# Mutating an antibody Fv against a CdiA tRNA nuclease domain protein

The target is the tRNA nuclease CdiA C-terminal domain-containing protein from Uliginosibacterium sp.

Target sequence: MYDIKTVKGKNGVYQNIRESLKKGQPDRFIIDGDYGGLTRELLDSEIARLERNGRSPTEIIAILGDGSIIYWP

Starting Fv, with each chain (H: heavy, L: light) numbered sequentially: VH: EVQLVESGGGLVQPGGSLRLSCAASGFTLSSYYMHWVRQAPGKGLEWVAYIAEGGSYTDYADSVKGRFTISADTSKNTAYLQMNSLRAEDTAVYYCSREGDDYDLGTAFAYWGQGTLVTVSS VL: DIQMTQSPSSLSASVGDRVTITCRASQAINDELAWYQQKPGKAPKLLIYAADNLQSGVPSRFSGSGSGTDFTLTISSLQPEDFATYYCQSNSESWTFGQGTKVEIK

The two are predicted to dock like this:
């Protein structure tokens, strides 16, 4: 079961995933970062932040601003 | 006790450069997101920049991107804001701040330094 | 970026008054809203995080409410030390502050 999040801005990935995990919603995510111009560097930083806070998701499928698709882990 | 002390503010001419320091004590600086926030005289607060844990990522407000660089030195437990190509509108008190410890705090700024004044004037 | 609009920009009140300050976000930000107090010549101080959670050491007369786009800071009985400027801040997508609300002695 995937929760689908459209993200933008500097902390959109972290805050959207935090919000869903806080509510006990699905822990697998499709992150649509195309419109917001999400970069690989920002995505990696935001995931690391989630991991360091002990609230990491099980899976992320991210669409970056350049149209590429990242599968995490 | 968590403490943040800014320094390095002063008078500088337009086009000049200045480096601000944020000395941290009571915690390991590299384990937290650190932010710079500024406030022009008589005006509100404006977020400027952040550095992620371990220096893995940095980002900036559009108004300073390309001119300001945030960094940290873990051996000195200190964050820095290098300000280049300064303009009159950069005149402000500059605060460093740290996010809170608790995941539920989100990214609220729980700790602040006292601020250091930067005046950009001919 | 998200725009944060505070209302009112200033107000005059007496000790003991109930004070309400509002903050509106240009788009939904869930509970990702903080409130800060700032006295002249001092750094801001965090009062409320995640819209309605009281920061440690903050008096219980302060409370926050709201979600989505409309948020409120309430001071149930204004004290002399509460005359200050108050800022809301979105923590969603970026760190955007409202313009501030100055609370003055009537």
């Amino acid at each position: 079961m995937y929760d689908i999040k459209t993200v933008k801005g500097k902390n959109g990935v972290y805050q959207n995933i935090r919000e869903s995990l806080k509510k006990g919603q699905p822990d697998r995510f499709i992150i649509d970062g195309d419109y917001g111009g999400l970069t690989r560097e920002l995505l990696d930083s935001e995931i690391a932040r989630l991991e360091r806070n002990g609230r990491s998701p099980t899976e992320i499928i991210a669409i970056l601003g350049d149209g590429s698709i990242i599968y995490w882990p | 006790e968590v403490q943040l002390v800014e320094s390095g503010g002063g008078l500088v001419q337009p086009g000049g450069s200045l480096r601000l320091s944020c000395a941290a004590s009571g915690f390991t600086l590299s384990s937290y997101y650190m932010h710079w926030v500024r406030q022009a005289p008589g005006k509100g607060l404006e977020w400027v920049a952040y550095i992620a844990e371990g220096g893995s990522y940095t980002d900036y407000a559009d108004s300073v991107k390309g001119r300001f660089t945030i960094s940290a030195d873990t051996s000195k437990n200190t964050a820095y804001l290098q300000m280049n190509s300064l303009r009159a509108e950069d005149t402000a008190v500059y605060y460093c701040s740290r996010e809170g410890d608790d995941y539920d705090l989100g990214t609220a700024f729980a700790y602040w330094g006292q601020g250091t004044l930067v005046t950009v004037s001919s | 970026d998200i725009q944060m609009t505070q209302s009112p920009s200033s107000l005059s009140a007496s000790v003991g008054d109930r004070v309400t300050i509002t903050c509106r976000a240009s788009q939904a930000i869930n509970d990702e809203l903080a409130w800060y107090q700032q006295k002249p010549g001092k750094a801001p101080k965090l009062l409320i995080y995640a819209a309605d959670n009281l920061q440690s050491g903050v008096p219980s007369r302060f409370s926050g409410s709201g979600s989505g786009t409309d948020f409120t800071l309430t001071i149930s009985s204004l004290q002399p030390e509460d005359f200050a400027t108050y800022y809301c801040q979105s923590n969603s997508e970026s760190w955007t502050f409202g313009q501030g609300t100055k609370v003055e002695i009537k």

All structures and effects here are computed predictions, not measurements, and may not reflect real binding.

## Design 1: H:S31T/L:S94N

Our model suggests that H:S31T/L:S94N enhances recognition of the target. L:Ser94 hydrogen-bonds through its backbone to target Asn11, whereas L:Asn94 reaches the backbone of target Lys10 with its side chain. Neighbouring L:Glu93 also gains bonds to that loop. Neither residue at H:31 makes steady contact, so the asparagine is the likelier contributor, though it isn't tested alone. This becomes the reference.

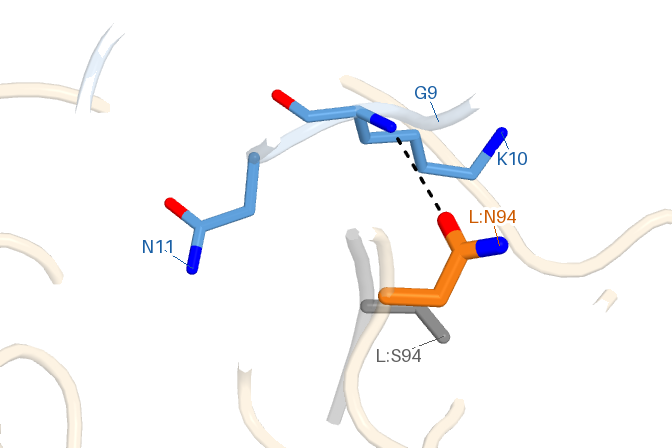
L:S94N beside target Gly9, Lys10 and Asn11, with the old side chain gray, the new one orange and target residues blue. In every panel, a dashed line is a polar contact in that particular model; the discussion ignores those that don't recur across predictions.

## Design 2: H:E99W/H:G106Y/H:T107N/L:E93W

The H:E99W/H:G106Y/H:T107N/L:E93W variant is predicted to bind far worse, and the model can't place it reliably. In the reference, H:Glu99 forms a salt bridge with target Arg49, H:Thr107 contacts target Asn11 and Tyr14, and L:Glu93 lies along the target's Lys8 loop. Bulky aromatics plausibly crowd these sites while removing useful charge. The reference stays.

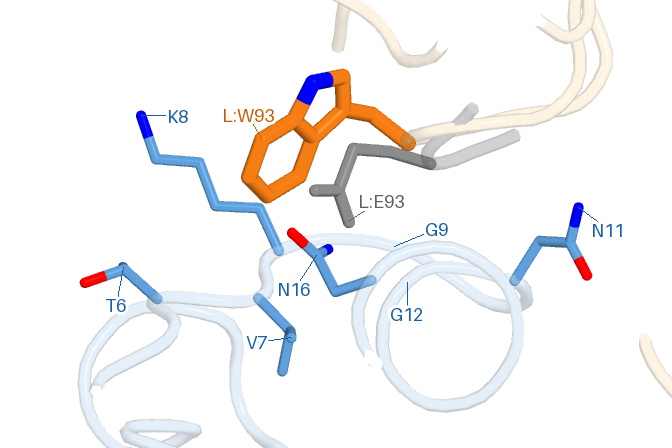
L:E93W overlaid on the reference pose, near target Lys8, Gly9 and Asn11.

## Design 3: H:Y50R/H:D104M/L:E32Y/L:N94T

H:Y50R/H:D104M/L:E32Y/L:N94T is worth a look, because it sharply impairs predicted binding. H:Tyr50 only grazes the target, while H:Arg50 bonds to the target's Lys10 backbone but brings positive charge near its Arg49. L:Thr94 loses the asparagine's hydrogen bond. These costs may outweigh the new bonds from L:Tyr32 to target Gln15 and Glu19. Nothing is kept.

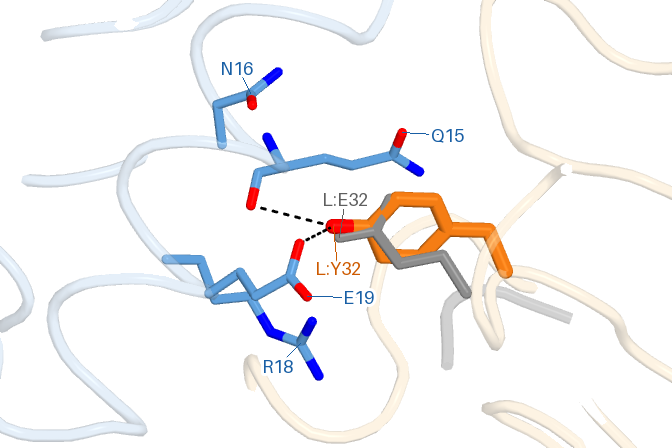
L:E32Y with target Gln15, Arg18 and Glu19.

## Design 4: H:D102S/H:A108V/L:E32D/L:E93D

The outcome of H:D102S/H:A108V/L:E32D/L:E93D is a large gain in predicted binding. L:Glu32 sits near the like-charged target Glu19, while the shorter L:Asp32 pairs with target Arg18 instead. L:Asp93 gives up side-chain hydrogen bonds but keeps the backbone pairing with target Lys10 and Asn11. The heavy-chain positions make little or no contact. Better charge placement is a reasonable explanation, although no mutation is isolated. All four enter the reference.

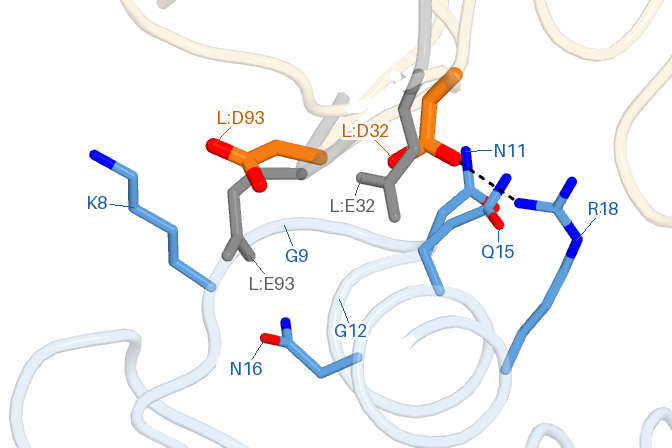
L:E93D and L:E32D with target Lys8, Asn11, Gln15 and Arg18.

## Design 5: H:Y33G/L:D31G

Our model suggests that H:Y33G/L:D31G severely hinders recognition, leaving no dependable binding geometry. H:Tyr33 normally hydrogen-bonds to target Ser45 and rests against Arg49, while L:Asp31 pairs with target Arg18 and Lys22. Glycine has no side chain for either job and may also loosen the loops. Both mutations are dropped.

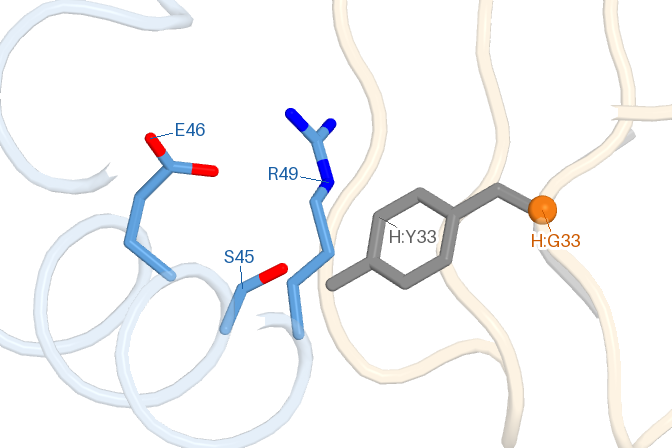
H:Y33G overlaid on the reference pose, near target Ser45, Glu46 and Arg49.

## Design 6: H:D104N/L:D31E

The H:D104N/L:D31E variant is expected to bind about as well as the reference, which stays. Both original aspartates form salt bridges with target Arg18 and Lys22. H:Asn104 instead hydrogen-bonds to that arginine, and L:Glu31 makes no lasting contact. The contacts don't explain why this costs so little, though L:Asp32 remains to offset the patch's charge.

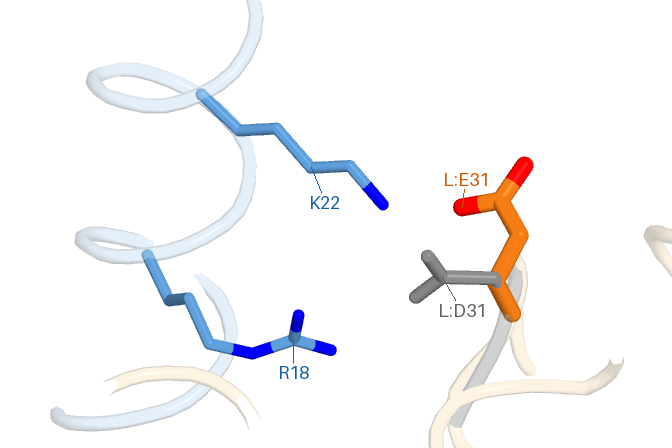
L:D31E with target Arg18 and Lys22.

## Design 7: H:Y32F/H:E99M

H:Y32F/H:E99M deserves a look, because it badly impairs modelled binding. No trustworthy complex emerges, and neither mutation is kept. Phenylalanine retains the ring that H:Tyr32 lays against target Arg52, but methionine can't replace the salt bridge from H:Glu99 to target Arg49. That makes the lost acid the main suspect, consistent with design 2.

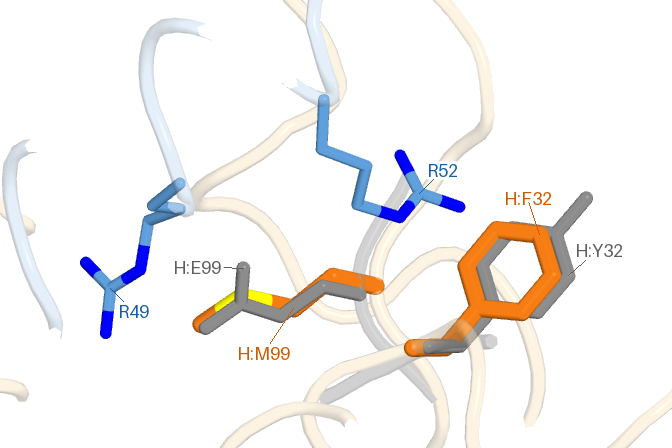
H:E99M and H:Y32F overlaid on the reference pose, near target Arg49 and Arg52.

## Design 8: H:Y33W/H:S102D/H:L105M/L:D32P

The computed outcome of H:Y33W/H:S102D/H:L105M/L:D32P is a large loss of binding. H:Trp33 covers target Ser45, Glu46 and Arg49 but lacks the tyrosine's hydrogen bonds. L:Pro32 still touches target Gln15 but loses the Arg18 salt bridge, and the other two positions stay peripheral. Aromatic bulk alone may not suffice at H:33, though proline could also distort its own loop. The reference holds.

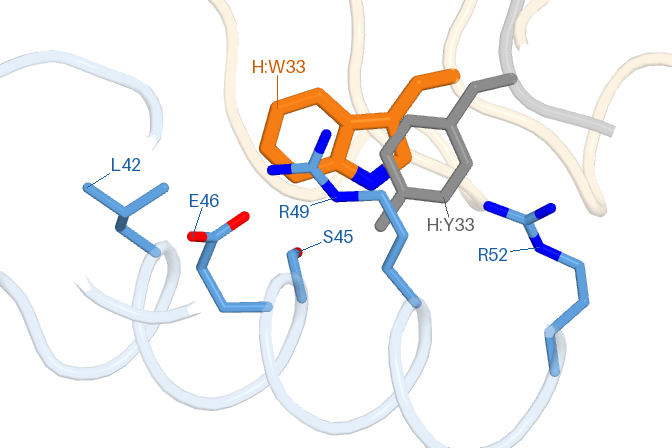
H:Y33W with target Ser45, Glu46 and Arg49.

## Design 9: H:S102Q/H:G106Y

Our model suggests that H:S102Q/H:G106Y strongly hinders recognition. H:102 remains marginal. Where glycine hardly reaches the target, H:Tyr106 presses against target Tyr14, Arg49 and Asn53, but H:Thr107 loses its own contacts with the first two. L:Asp32 also ends up near target Glu19. The ring appears to gain contacts by displacing existing ones, and the pair is discarded.

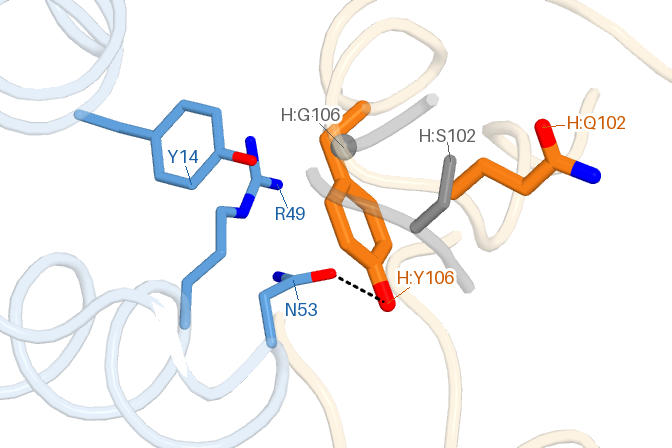
H:G106Y and H:S102Q with target Tyr14, Arg49 and Asn53.

## Design 10: L:N30R/L:D32Q

The L:N30R/L:D32Q variant is predicted to bind about as well as the reference. L:Arg30 turns the asparagine's hydrogen bond with target Glu19 into a salt bridge and also bonds to target Asn16. L:Gln32 gives up the salt bridge to target Arg18. The gain and loss may cancel, and the reference is unchanged.

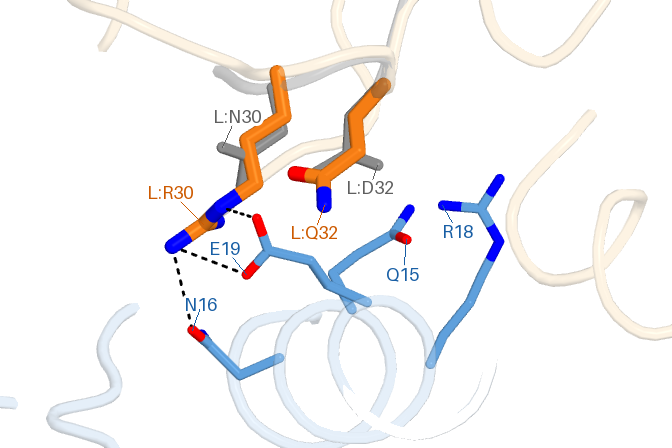
L:N30R and L:D32Q with target Gln15, Asn16, Arg18 and Glu19.

## Design 11: H:Y57F/L:N91T

H:Y57F/L:N91T is worth a look, because it greatly weakens predicted binding and leaves the pose uncertain. In the reference, H:Tyr57 lies across target Glu41, Leu42 and Ser45, and the backbone of L:Asn91 bonds to target Asn11 and Gln15. Both could survive in principle, so the contacts don't explain the loss, though branched threonine might reshape its loop. Neither mutation is kept.

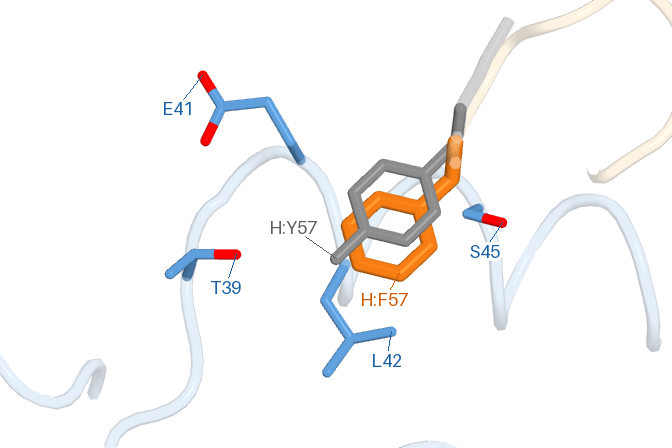
H:Y57F overlaid on the reference pose, near target Glu41, Leu42 and Ser45.

## Design 12: H:Y33V/H:G100Q/H:D101Q/L:D93N

The outcome of H:Y33V/H:G100Q/H:D101Q/L:D93N is a steep loss of modelled binding. H:Val33 loses the tyrosine's bonds to target Ser45 and only brushes Arg49. L:Asn93 keeps the aspartate's contacts, and H:100 and H:101 have little contact before or after. The missing tyrosine is the most visible candidate, although replacing glycine could also strain CDR-H3. The reference stands.

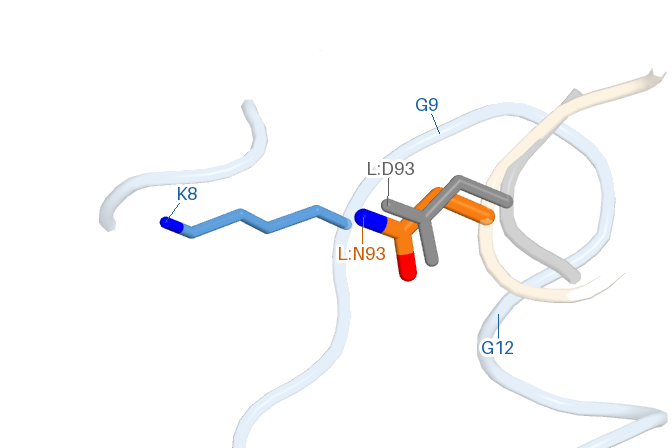
L:D93N with target Lys8, Gly9 and Gly12.

## Design 13: H:Y103S/H:D104E

Our model suggests that H:Y103S/H:D104E greatly hinders recognition. H:Ser103 loses the tyrosine's packing against target Arg18, Leu21 and Arg55. H:Glu104 keeps its charge but not the salt bridges to target Arg18 and Lys22, and L:Asp31 and L:Asp32 also lose their hold on that arginine. This wider disruption may explain the contrast with design 6. The pair is dropped.

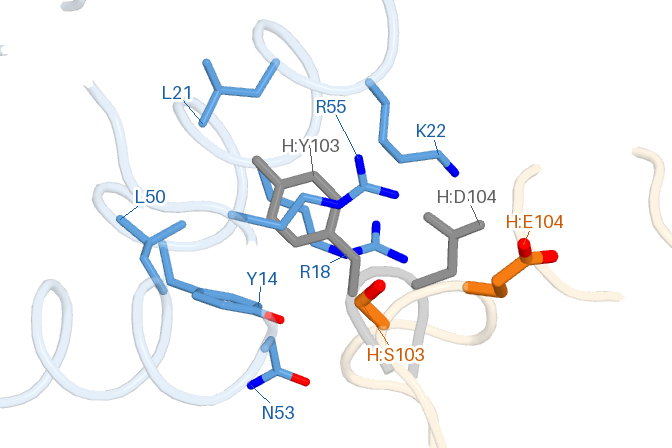
H:Y103S and H:D104E with target Arg18, Leu21, Lys22 and Arg55.

## Design 14: H:S102N/H:Y103L

The H:S102N/H:Y103L variant is expected to bind better. H:Leu103 preserves the backbone bond to target Tyr14 and the packing against Arg18 and Arg55, whose long aliphatic stems suit a hydrophobic partner. H:Asn102, like the serine, only skims the surface. H:Tyr33 and H:Glu99 gain contacts with target Arg49, so the benefit may come from better overall seating. Both mutations join the reference.

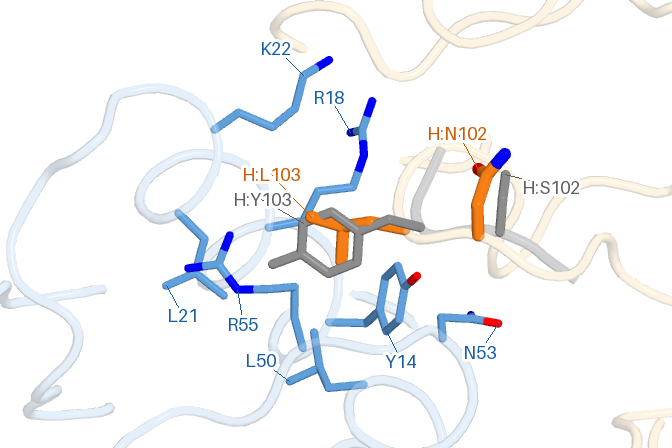
H:Y103L and H:S102N with target Tyr14, Arg18, Asn53 and Arg55.

## Design 15: H:Y32M/L:Q27L

H:Y32M/L:Q27L merits a look, because it hardly moves predicted binding. H:Met32 still leans on target Arg52 without the tyrosine's hydrogen bond, suggesting that bond is dispensable. L:27 stays at the fringe near target Lys8 either way. The reference is retained.

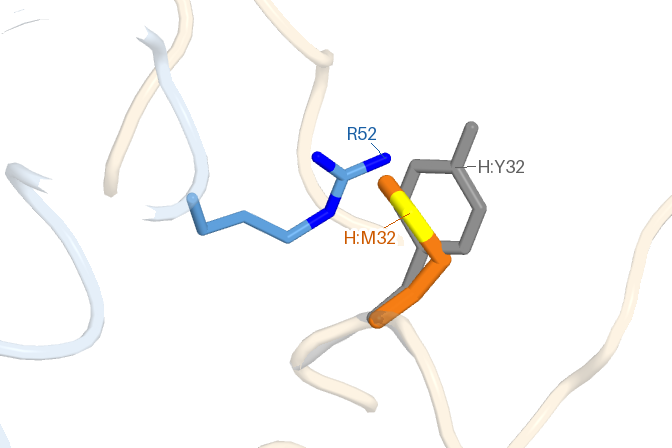
H:Y32M with target Arg52.

## What the predictions favor

The best overall is design 14, with a confidently modelled interface and far better predicted binding than the start. It carries H:S31T/H:D102N/H:Y103L/H:A108V/L:E32D/L:E93D/L:S94N.

Final sequence: VH: EVQLVESGGGLVQPGGSLRLSCAASGFTLSTYYMHWVRQAPGKGLEWVAYIAEGGSYTDYADSVKGRFTISADTSKNTAYLQMNSLRAEDTAVYYCSREGDNLDLGTVFAYWGQGTLVTVSS VL: DIQMTQSPSSLSASVGDRVTITCRASQAINDDLAWYQQKPGKAPKLLIYAADNLQSGVPSRFSGSGSGTDFTLTISSLQPEDFATYYCQSNSDNWTFGQGTKVEIK

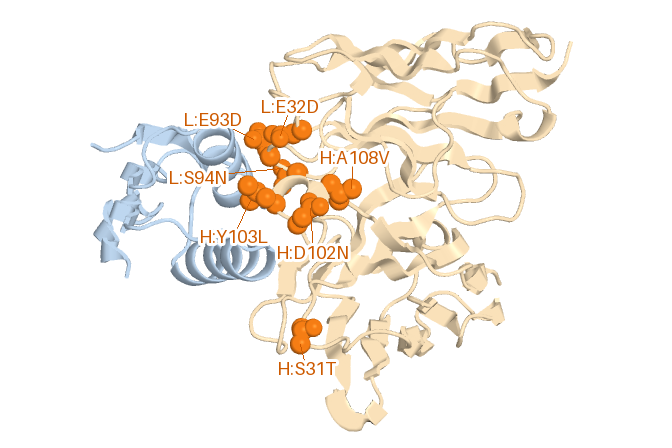
The final complex, with the target pale blue, the binder pale orange and side chains that differ from the start as orange spheres.

Since mutations always come in groups, individual roles are inferences. Along the target's Ser45 and Arg49 helix, the predictions favor a hydrogen-bonding tyrosine at H:33 and an acid at H:99, with H:Tyr57 alongside. Every design replacing one of these fares far worse.

Around target Arg18 and Lys22, they favor a sizeable hydrophobic side chain at H:103, where leucine suffices, and short acids at H:104, L:31 and L:32. Some of those salt bridges can go, but dismantling the cluster looks costly. At the target loop from Lys8 to Asn11, they favor preserving the backbone bonds of L:Asn91 and L:Asp93, with an amide side chain at L:94.

The changes to avoid are bulk at H:106, a small polar residue at H:103, positive charge near target Arg49 and acids that reach toward target Glu19.